User: The target is 5-hydroxyisourate hydrolase from an unclassified Pseudoalteromonas. The binder is an antibody Fv, with each chain numbered sequentially.
Target sequence: MSKSPITTHILDTSTGKPAANVAVKLFKLTNNEWVQLTQGKTDSDGRITDWLNTEVEFATYKLVFDLDSYYQNQPTPAFYPEAQITFRLQDTKHHHIPLLLSPFGYSTYRGS
Starting heavy and light chains: VH: EVQLVQSGAEVKKPGESLKISCKGSGYDFKYHAMHWVRQAPGQRLEWMGSILYYMDLTAYNQKFKDRFVFSLDTSVSTAYLQISSLKAEDTAVYYCARQLNDRMDYWGQGTTVTVSS VL: DIQMTQSPSSVSASVGDRVTITCSASQGIGIALNWYQQKPGKAPKLLIYHASNLQSGVPSRFSGSGSGTDFTLTISSLQPEDFATYYCQYHLLMIATFGGGTKLEIK
All structures and binding effects discussed here are computed predictions, not measurements. Trial 1 makes three changes to that start: heavy leucine 57 to isoleucine, heavy aspartate 102 to leucine and light histidine 50 to methionine. What happens?

Advisor: Computed binding goes down, so the start remains the reference. There, heavy Leu57 in the second heavy loop rests against the target's Tyr109, heavy Asp102 in the third hydrogen-bonds to the target's Ser102, and light His50 lies against the target's Phe104. The model gives no trustworthy placement for the replacements. Leucine cannot make a side-chain hydrogen bond as aspartate can, which may contribute, but the three effects can't be separated.

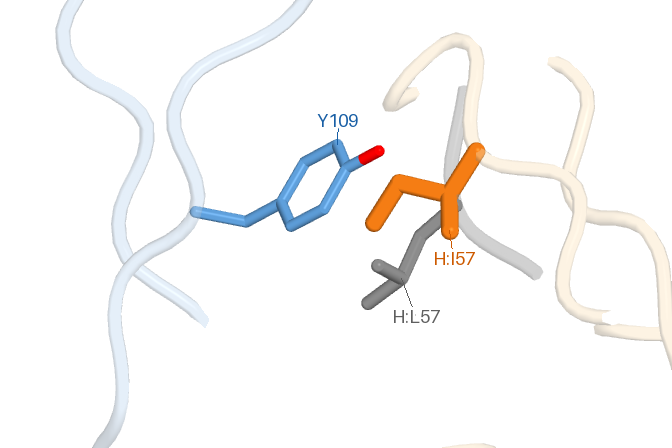
Heavy leucine 57 to isoleucine near the target's Tyr109, with the old side chain gray, the new one orange and the target's residues blue. The close-ups each come from a single predicted structure, whose polar contacts are dashed; only those that persist from model to model count as bonds in the text.

User: Trial 2 stays in the third heavy loop: leucine 100 to tyrosine, asparagine 101 to proline and aspartate 102 to arginine. How does that set fare?

Advisor: It is less likely to bind, by the model, and the reference stands. Heavy Leu100 had only slight contact with the target's Thr13 to Gly16. Heavy Asn101 did more, pairing backbone to backbone with the target's Thr13 and touching Ser14 and Pro103, while heavy Asp102 bonded to Ser102. None of the new residues is placed reliably. Proline's backbone has less capacity for hydrogen bonds, a possible reason for the drop, though arginine also reverses a charge in the same trial.

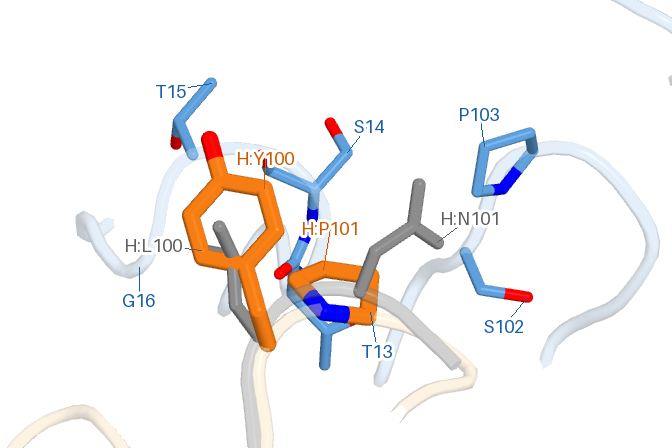
Heavy asparagine 101 to proline and leucine 100 to tyrosine, laid onto the earlier design's pose near the target's Thr13, Ser14 and Pro103.

User: Trial 3 takes the first two heavy loops: tyrosine 31 to glutamine, histidine 32 to serine and methionine 55 to alanine.

Advisor: The combination is predicted to be deleterious, and the reference is unchanged. Heavy Tyr31 touched the target's Leu11 and Pro18 and hydrogen-bonded to Asp45; heavy His32 sat on Gly16. Heavy Met55 reached furthest, contacting His9, Leu11, Pro98, Leu99, Leu100 and Tyr109, with a backbone hydrogen bond to Tyr109. The new contacts can't be read with confidence. All three side chains shrink, so lost contact area is a plausible cause, with no way to say whose loss matters most.

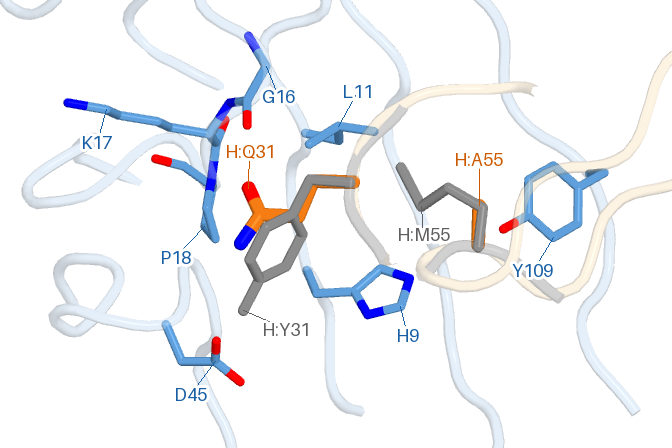
Heavy methionine 55 to alanine and tyrosine 31 to glutamine, laid onto the earlier design's pose near the target's His9, Leu11, Asp45 and Tyr109.

User: Trial 4 is a single change in the third light loop, light leucine 93 to histidine. What does it do?

Advisor: It is predicted to be neutral, so leucine stays in the reference. Light Leu93 touched the target's Leu100, Ser102 and Tyr106. Histidine keeps Leu100 and Tyr106, adds Ser107 and Tyr109, and hydrogen-bonds to Ser102 and Ser107. Meanwhile heavy Met55 loses its contacts with Leu99 and Tyr109, including the backbone bond to Tyr109. Those losses may offset the polar gains.

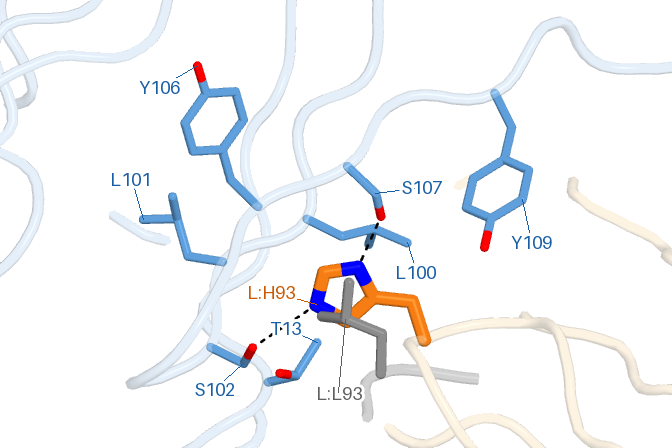
Light leucine 93 to histidine near the target's Leu100, Ser102, Tyr106 and Ser107.

User: Trial 5 puts a different ring at the same place: light leucine 93 to tyrosine.

Advisor: This one is predicted to diminish binding, and leucine remains. The same contacts with the target's Leu100, Ser102 and Tyr106 are at stake, but tyrosine gets no dependable pose among them. It is larger than either leucine or histidine, so size may be the difficulty.

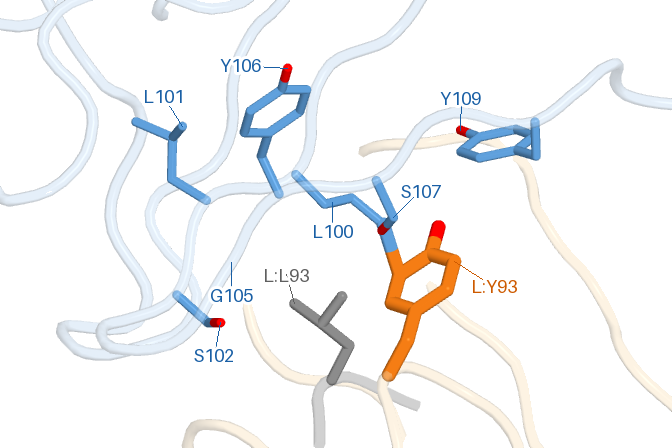
Light leucine 93 to tyrosine near the target's Leu100, Ser102 and Tyr106.

User: Trial 6 combines heavy methionine 55 to phenylalanine, heavy aspartate 102 to asparagine and light leucine 92 to phenylalanine. Where does it land?

Advisor: Below the reference in computed binding, so none of the three is kept. Heavy Met55 had its broad contact from the target's His9 to Tyr109, heavy Asp102 its hydrogen bond to Ser102, and light Leu92 its contact with Phe104. The replacements are not placed convincingly. A rigid ring may adapt less well than flexible methionine, but this trial cannot assign the loss to any one change.

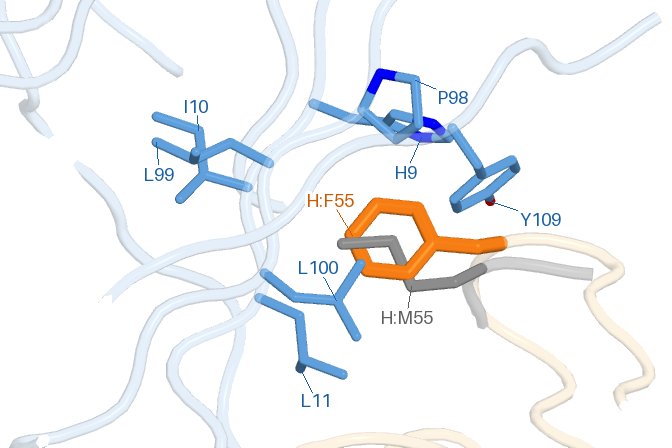
Heavy methionine 55 to phenylalanine near the target's His9, Leu11, Pro98, Leu100 and Tyr109.

User: Trial 7 moves to the first light loop: light alanine 32 to leucine.

Advisor: Computed binding goes up, and Leu32 enters the reference. Light Ala32 had no lasting contact with the target; leucine now lies against the target's Phe104. The likely gain is extra greasy surface against an aromatic side chain. Heavy Asn101 gives up its contact with Pro103, evidently an affordable loss in the model.

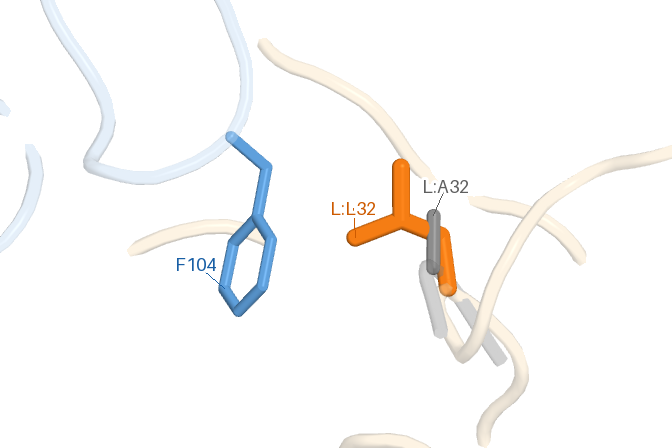
Light alanine 32 to leucine near the target's Phe104.

User: With light Leu32 in place, trial 8 changes heavy leucine 52 to phenylalanine, in the second heavy loop.

Advisor: The model predicts a large drop in binding, and Leu52 stays. It touches the target's Leu11, whereas phenylalanine has no believable pose. Both are greasy, so the bulkier ring, rather than any change in polarity, is the likelier problem.

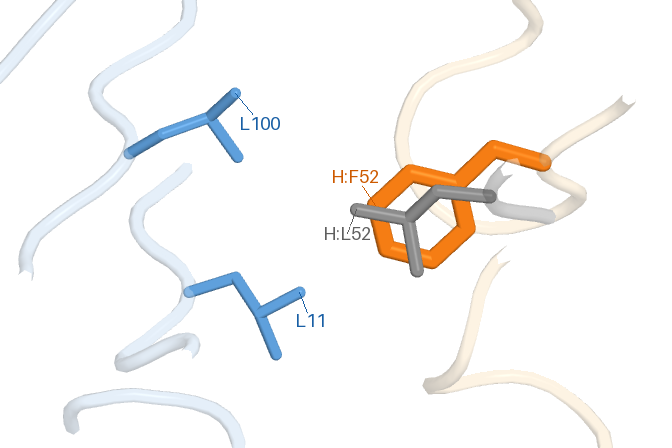
Heavy leucine 52 to phenylalanine near the target's Leu11 and Leu100.

User: Trial 9 trims a side chain in the third heavy loop: heavy glutamine 99 to glycine.

Advisor: The change is predicted to boost binding, and Gly99 joins light Leu32 in the reference. Heavy Gln99 only grazed the target's Thr13, and glycine makes no steady contact at all. The contacts therefore don't explain the gain.

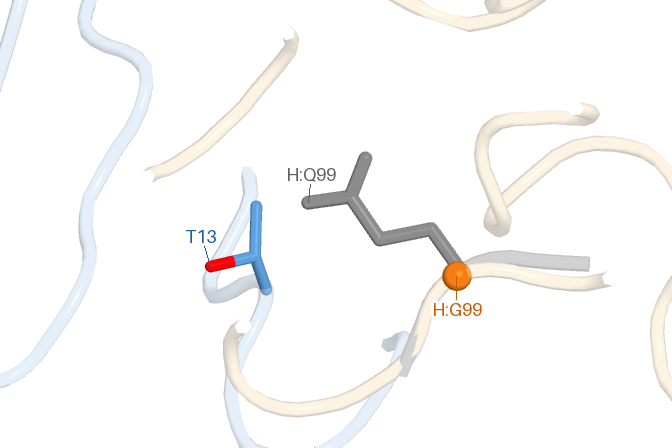
Heavy glutamine 99 to glycine near the target's Thr13.

User: Trial 10 tests light leucine 92 to phenylalanine by itself. Does it shift the prediction?

Advisor: Hardly: the result is level with the reference, which keeps Leu92. Phenylalanine holds the contact with the target's Phe104 and adds Gly105. Next to it, light Leu93 gains Thr13 but loses Tyr106, and light Met94 loses Leu100. The gains and losses may roughly cancel.

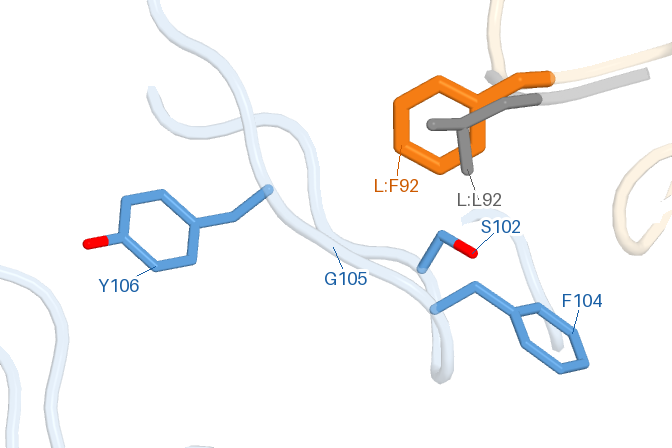
Light leucine 92 to phenylalanine near the target's Phe104 and Gly105.

User: Trial 11 brings back that phenylalanine with two other changes: heavy tyrosine 54 to glycine, light leucine 92 to phenylalanine and light leucine 93 to histidine.

Advisor: Together they are more likely to bind, by the model, and all three enter the reference. Heavy Tyr54 had touched the target's His9, Leu11 and Pro18 and bonded to the backbone of Asp45; Gly54 only brushes His9 and Arg47. Yet heavy Tyr31 gains a hydrogen bond and contact with His9, and heavy Leu52 gains Leu100. Light Phe92 now sits on Gly105, while light His93 touches Thr13, Leu100, Leu101, Ser102 and Tyr106 and hydrogen-bonds to Ser102 and Ser107. Those polar contacts may help, but this trial doesn't isolate any change's share.

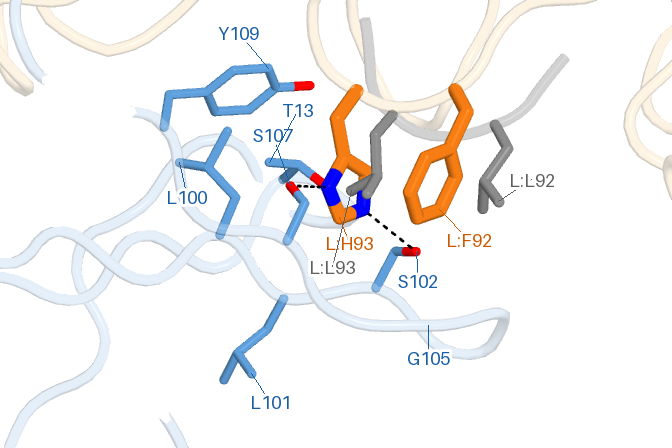
Light leucine 93 to histidine and leucine 92 to phenylalanine near the target's Ser102, Gly105 and Ser107.

User: On that updated reference, trial 12 changes heavy methionine 55 to valine.

Advisor: Predicted binding falls sharply, so Met55 stays. In this reference it touches the target's His9, Ile10, Leu11, Pro98 and Leu100. Valine is greasy too, but shorter, and probably cannot cover so wide a patch; the model finds no reliable pose for it.

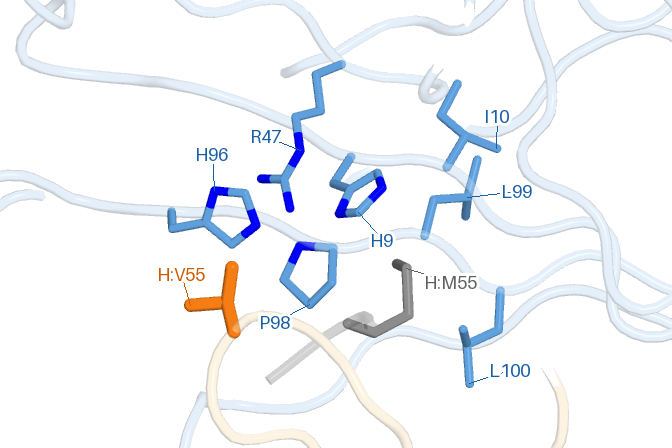
Heavy methionine 55 to valine, laid onto the earlier design's pose near the target's His9, Ile10, Pro98 and Leu100.

User: Trial 13 tries heavy asparagine 101 to isoleucine, alone this time.

Advisor: It is predicted to be strongly deleterious, and Asn101 is retained. This residue pairs backbone to backbone with the target's Thr13 and touches Ser14. Isoleucine isn't placed with confidence. Swapping a polar side chain for a greasy one beside Thr13 and Ser14 is a plausible cause.

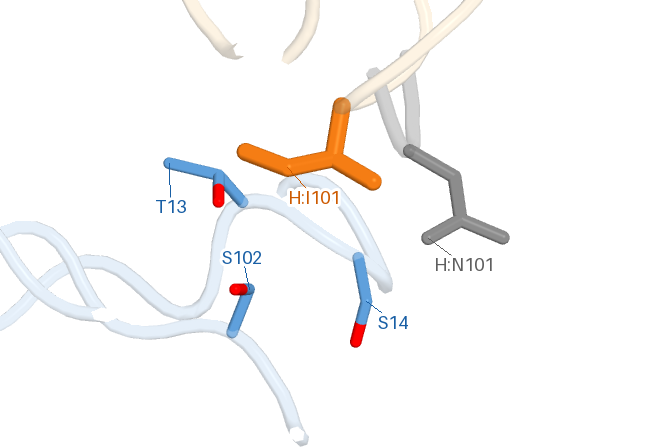
Heavy asparagine 101 to isoleucine near the target's Thr13 and Ser14.

User: Trial 14 reverses one earlier change, light histidine 93 to leucine, leaving the rest of the reference alone.

Advisor: Computed binding drops, so His93 remains. Leucine touches the target's Thr13, Leu100 and Ser107 but loses histidine's hydrogen bonds to Ser102 and Ser107. Heavy Asp102 picks up a bond to Ser102, apparently not enough to compensate. Here histidine's own contribution is isolated: it is favored in this reference, although it was neutral in the starting design.

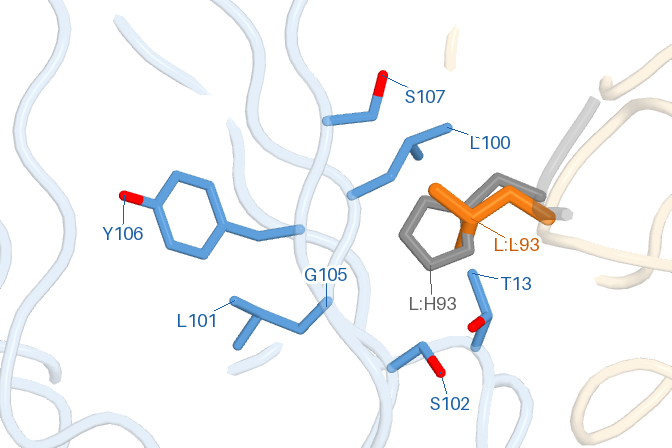
Light histidine 93 to leucine near the target's Thr13, Leu100, Ser102 and Ser107.

User: Trial 15 makes three heavy changes: aspartate 56 to glutamate, leucine 100 to phenylalanine and asparagine 101 to leucine.

Advisor: The model ranks the set far below the reference, which is unchanged. Heavy Asp56 only skims the target's Ser112, Leu100 touches Thr15, and Asn101 has its backbone pairing with Thr13 and contact with Ser14. No replacement has a dependable pose. Losing the polar side chain at 101 may matter, as an isoleucine there also scored poorly, but the trial doesn't separate the three.

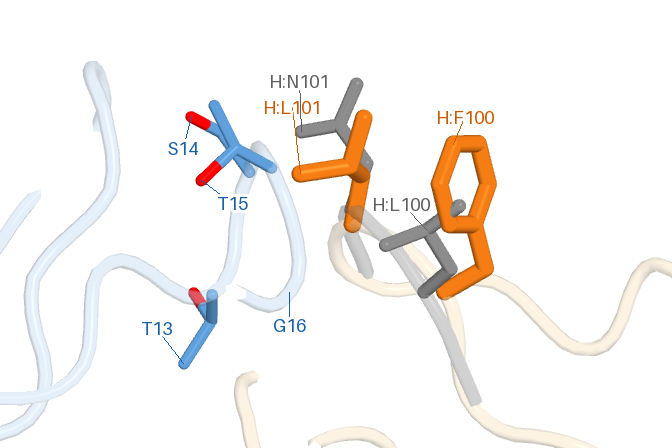
Heavy asparagine 101 to leucine and leucine 100 to phenylalanine, laid onto the earlier design's pose near the target's Thr13, Ser14 and Thr15.

User: Trial 16 changes heavy histidine 32 to glutamine, in the first heavy loop.

Advisor: The swap is predicted to be beneficial, and Gln32 enters the reference. Histidine had only marginal contact with the target's Gly16; glutamine has equally marginal contact with Thr15 and Gly16. So small a difference doesn't account for the gain.

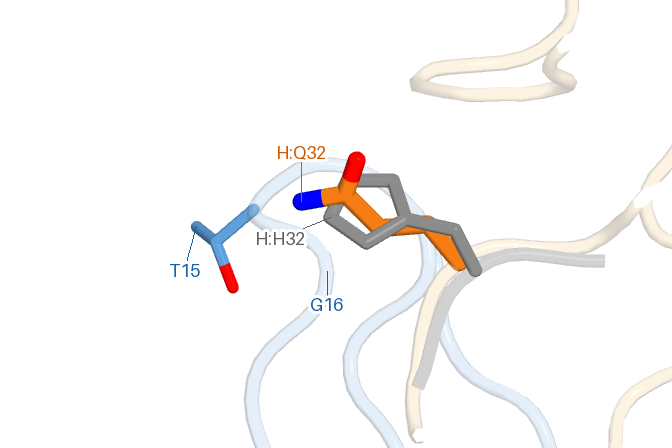
Heavy histidine 32 to glutamine near the target's Thr15 and Gly16.

User: Which design is best overall, and what does it carry?

Advisor: The design from trial 16 is best, with a large predicted improvement over the start. It carries heavy Gln32, Gly54 and Gly99, and light Leu32, Phe92 and His93.
Final heavy and light chains: VH: EVQLVQSGAEVKKPGESLKISCKGSGYDFKYQAMHWVRQAPGQRLEWMGSILYGMDLTAYNQKFKDRFVFSLDTSVSTAYLQISSLKAEDTAVYYCARGLNDRMDYWGQGTTVTVSS VL: DIQMTQSPSSVSASVGDRVTITCSASQGIGILLNWYQQKPGKAPKLLIYHASNLQSGVPSRFSGSGSGTDFTLTISSLQPEDFATYYCQYHFHMIATFGGGTKLEIK

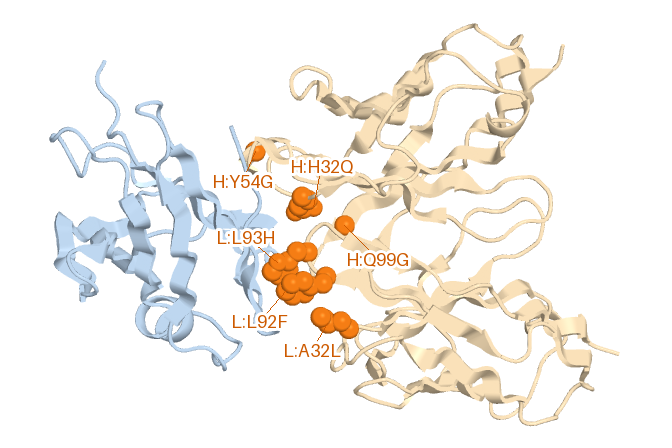
The whole final complex, with the target pale blue, the binder pale orange and the side chains that differ from the start shown as orange spheres.

User: So what does this target want from a binder?

Advisor: The predictions favor a greasy heavy-chain core with polar contacts around it. Heavy Met55 covers the target's His9, Ile10, Leu11, Pro98 and Leu100, and a long, flexible side chain seems to suit it: valine alone is strongly disfavored, and alanine and phenylalanine each appear in losing sets. Heavy Leu52, on Leu11 and Leu100, is best left as leucine rather than enlarged to phenylalanine. Heavy Tyr31 offers both ring contact and hydrogen bonds to His9 and Asp45; its only replacement, glutamine, came in a losing set.

Keep heavy Asn101 beside Thr13 and Ser14. Isoleucine fails there alone, and proline and leucine fail in company. Changes at heavy Asp102 also lost, but never alone, so its importance is less certain.

On the light chain, the target's Phe104 favors greasy contact, supplied by Ile31 and Leu32, with His50 alongside. At 93, a side chain that can hydrogen-bond to Ser102 and Ser107 is favored once the other changes are present; histidine fits that role, while the larger tyrosine did poorly in the starting design. Phenylalanine at 92 is acceptable, though neutral when tested alone.

Finally, not every gain comes from added contact. Heavy Gly99 and Gln32 are favored for reasons the contacts don't show, and Gly54 was never tested alone, so its own effect remains open.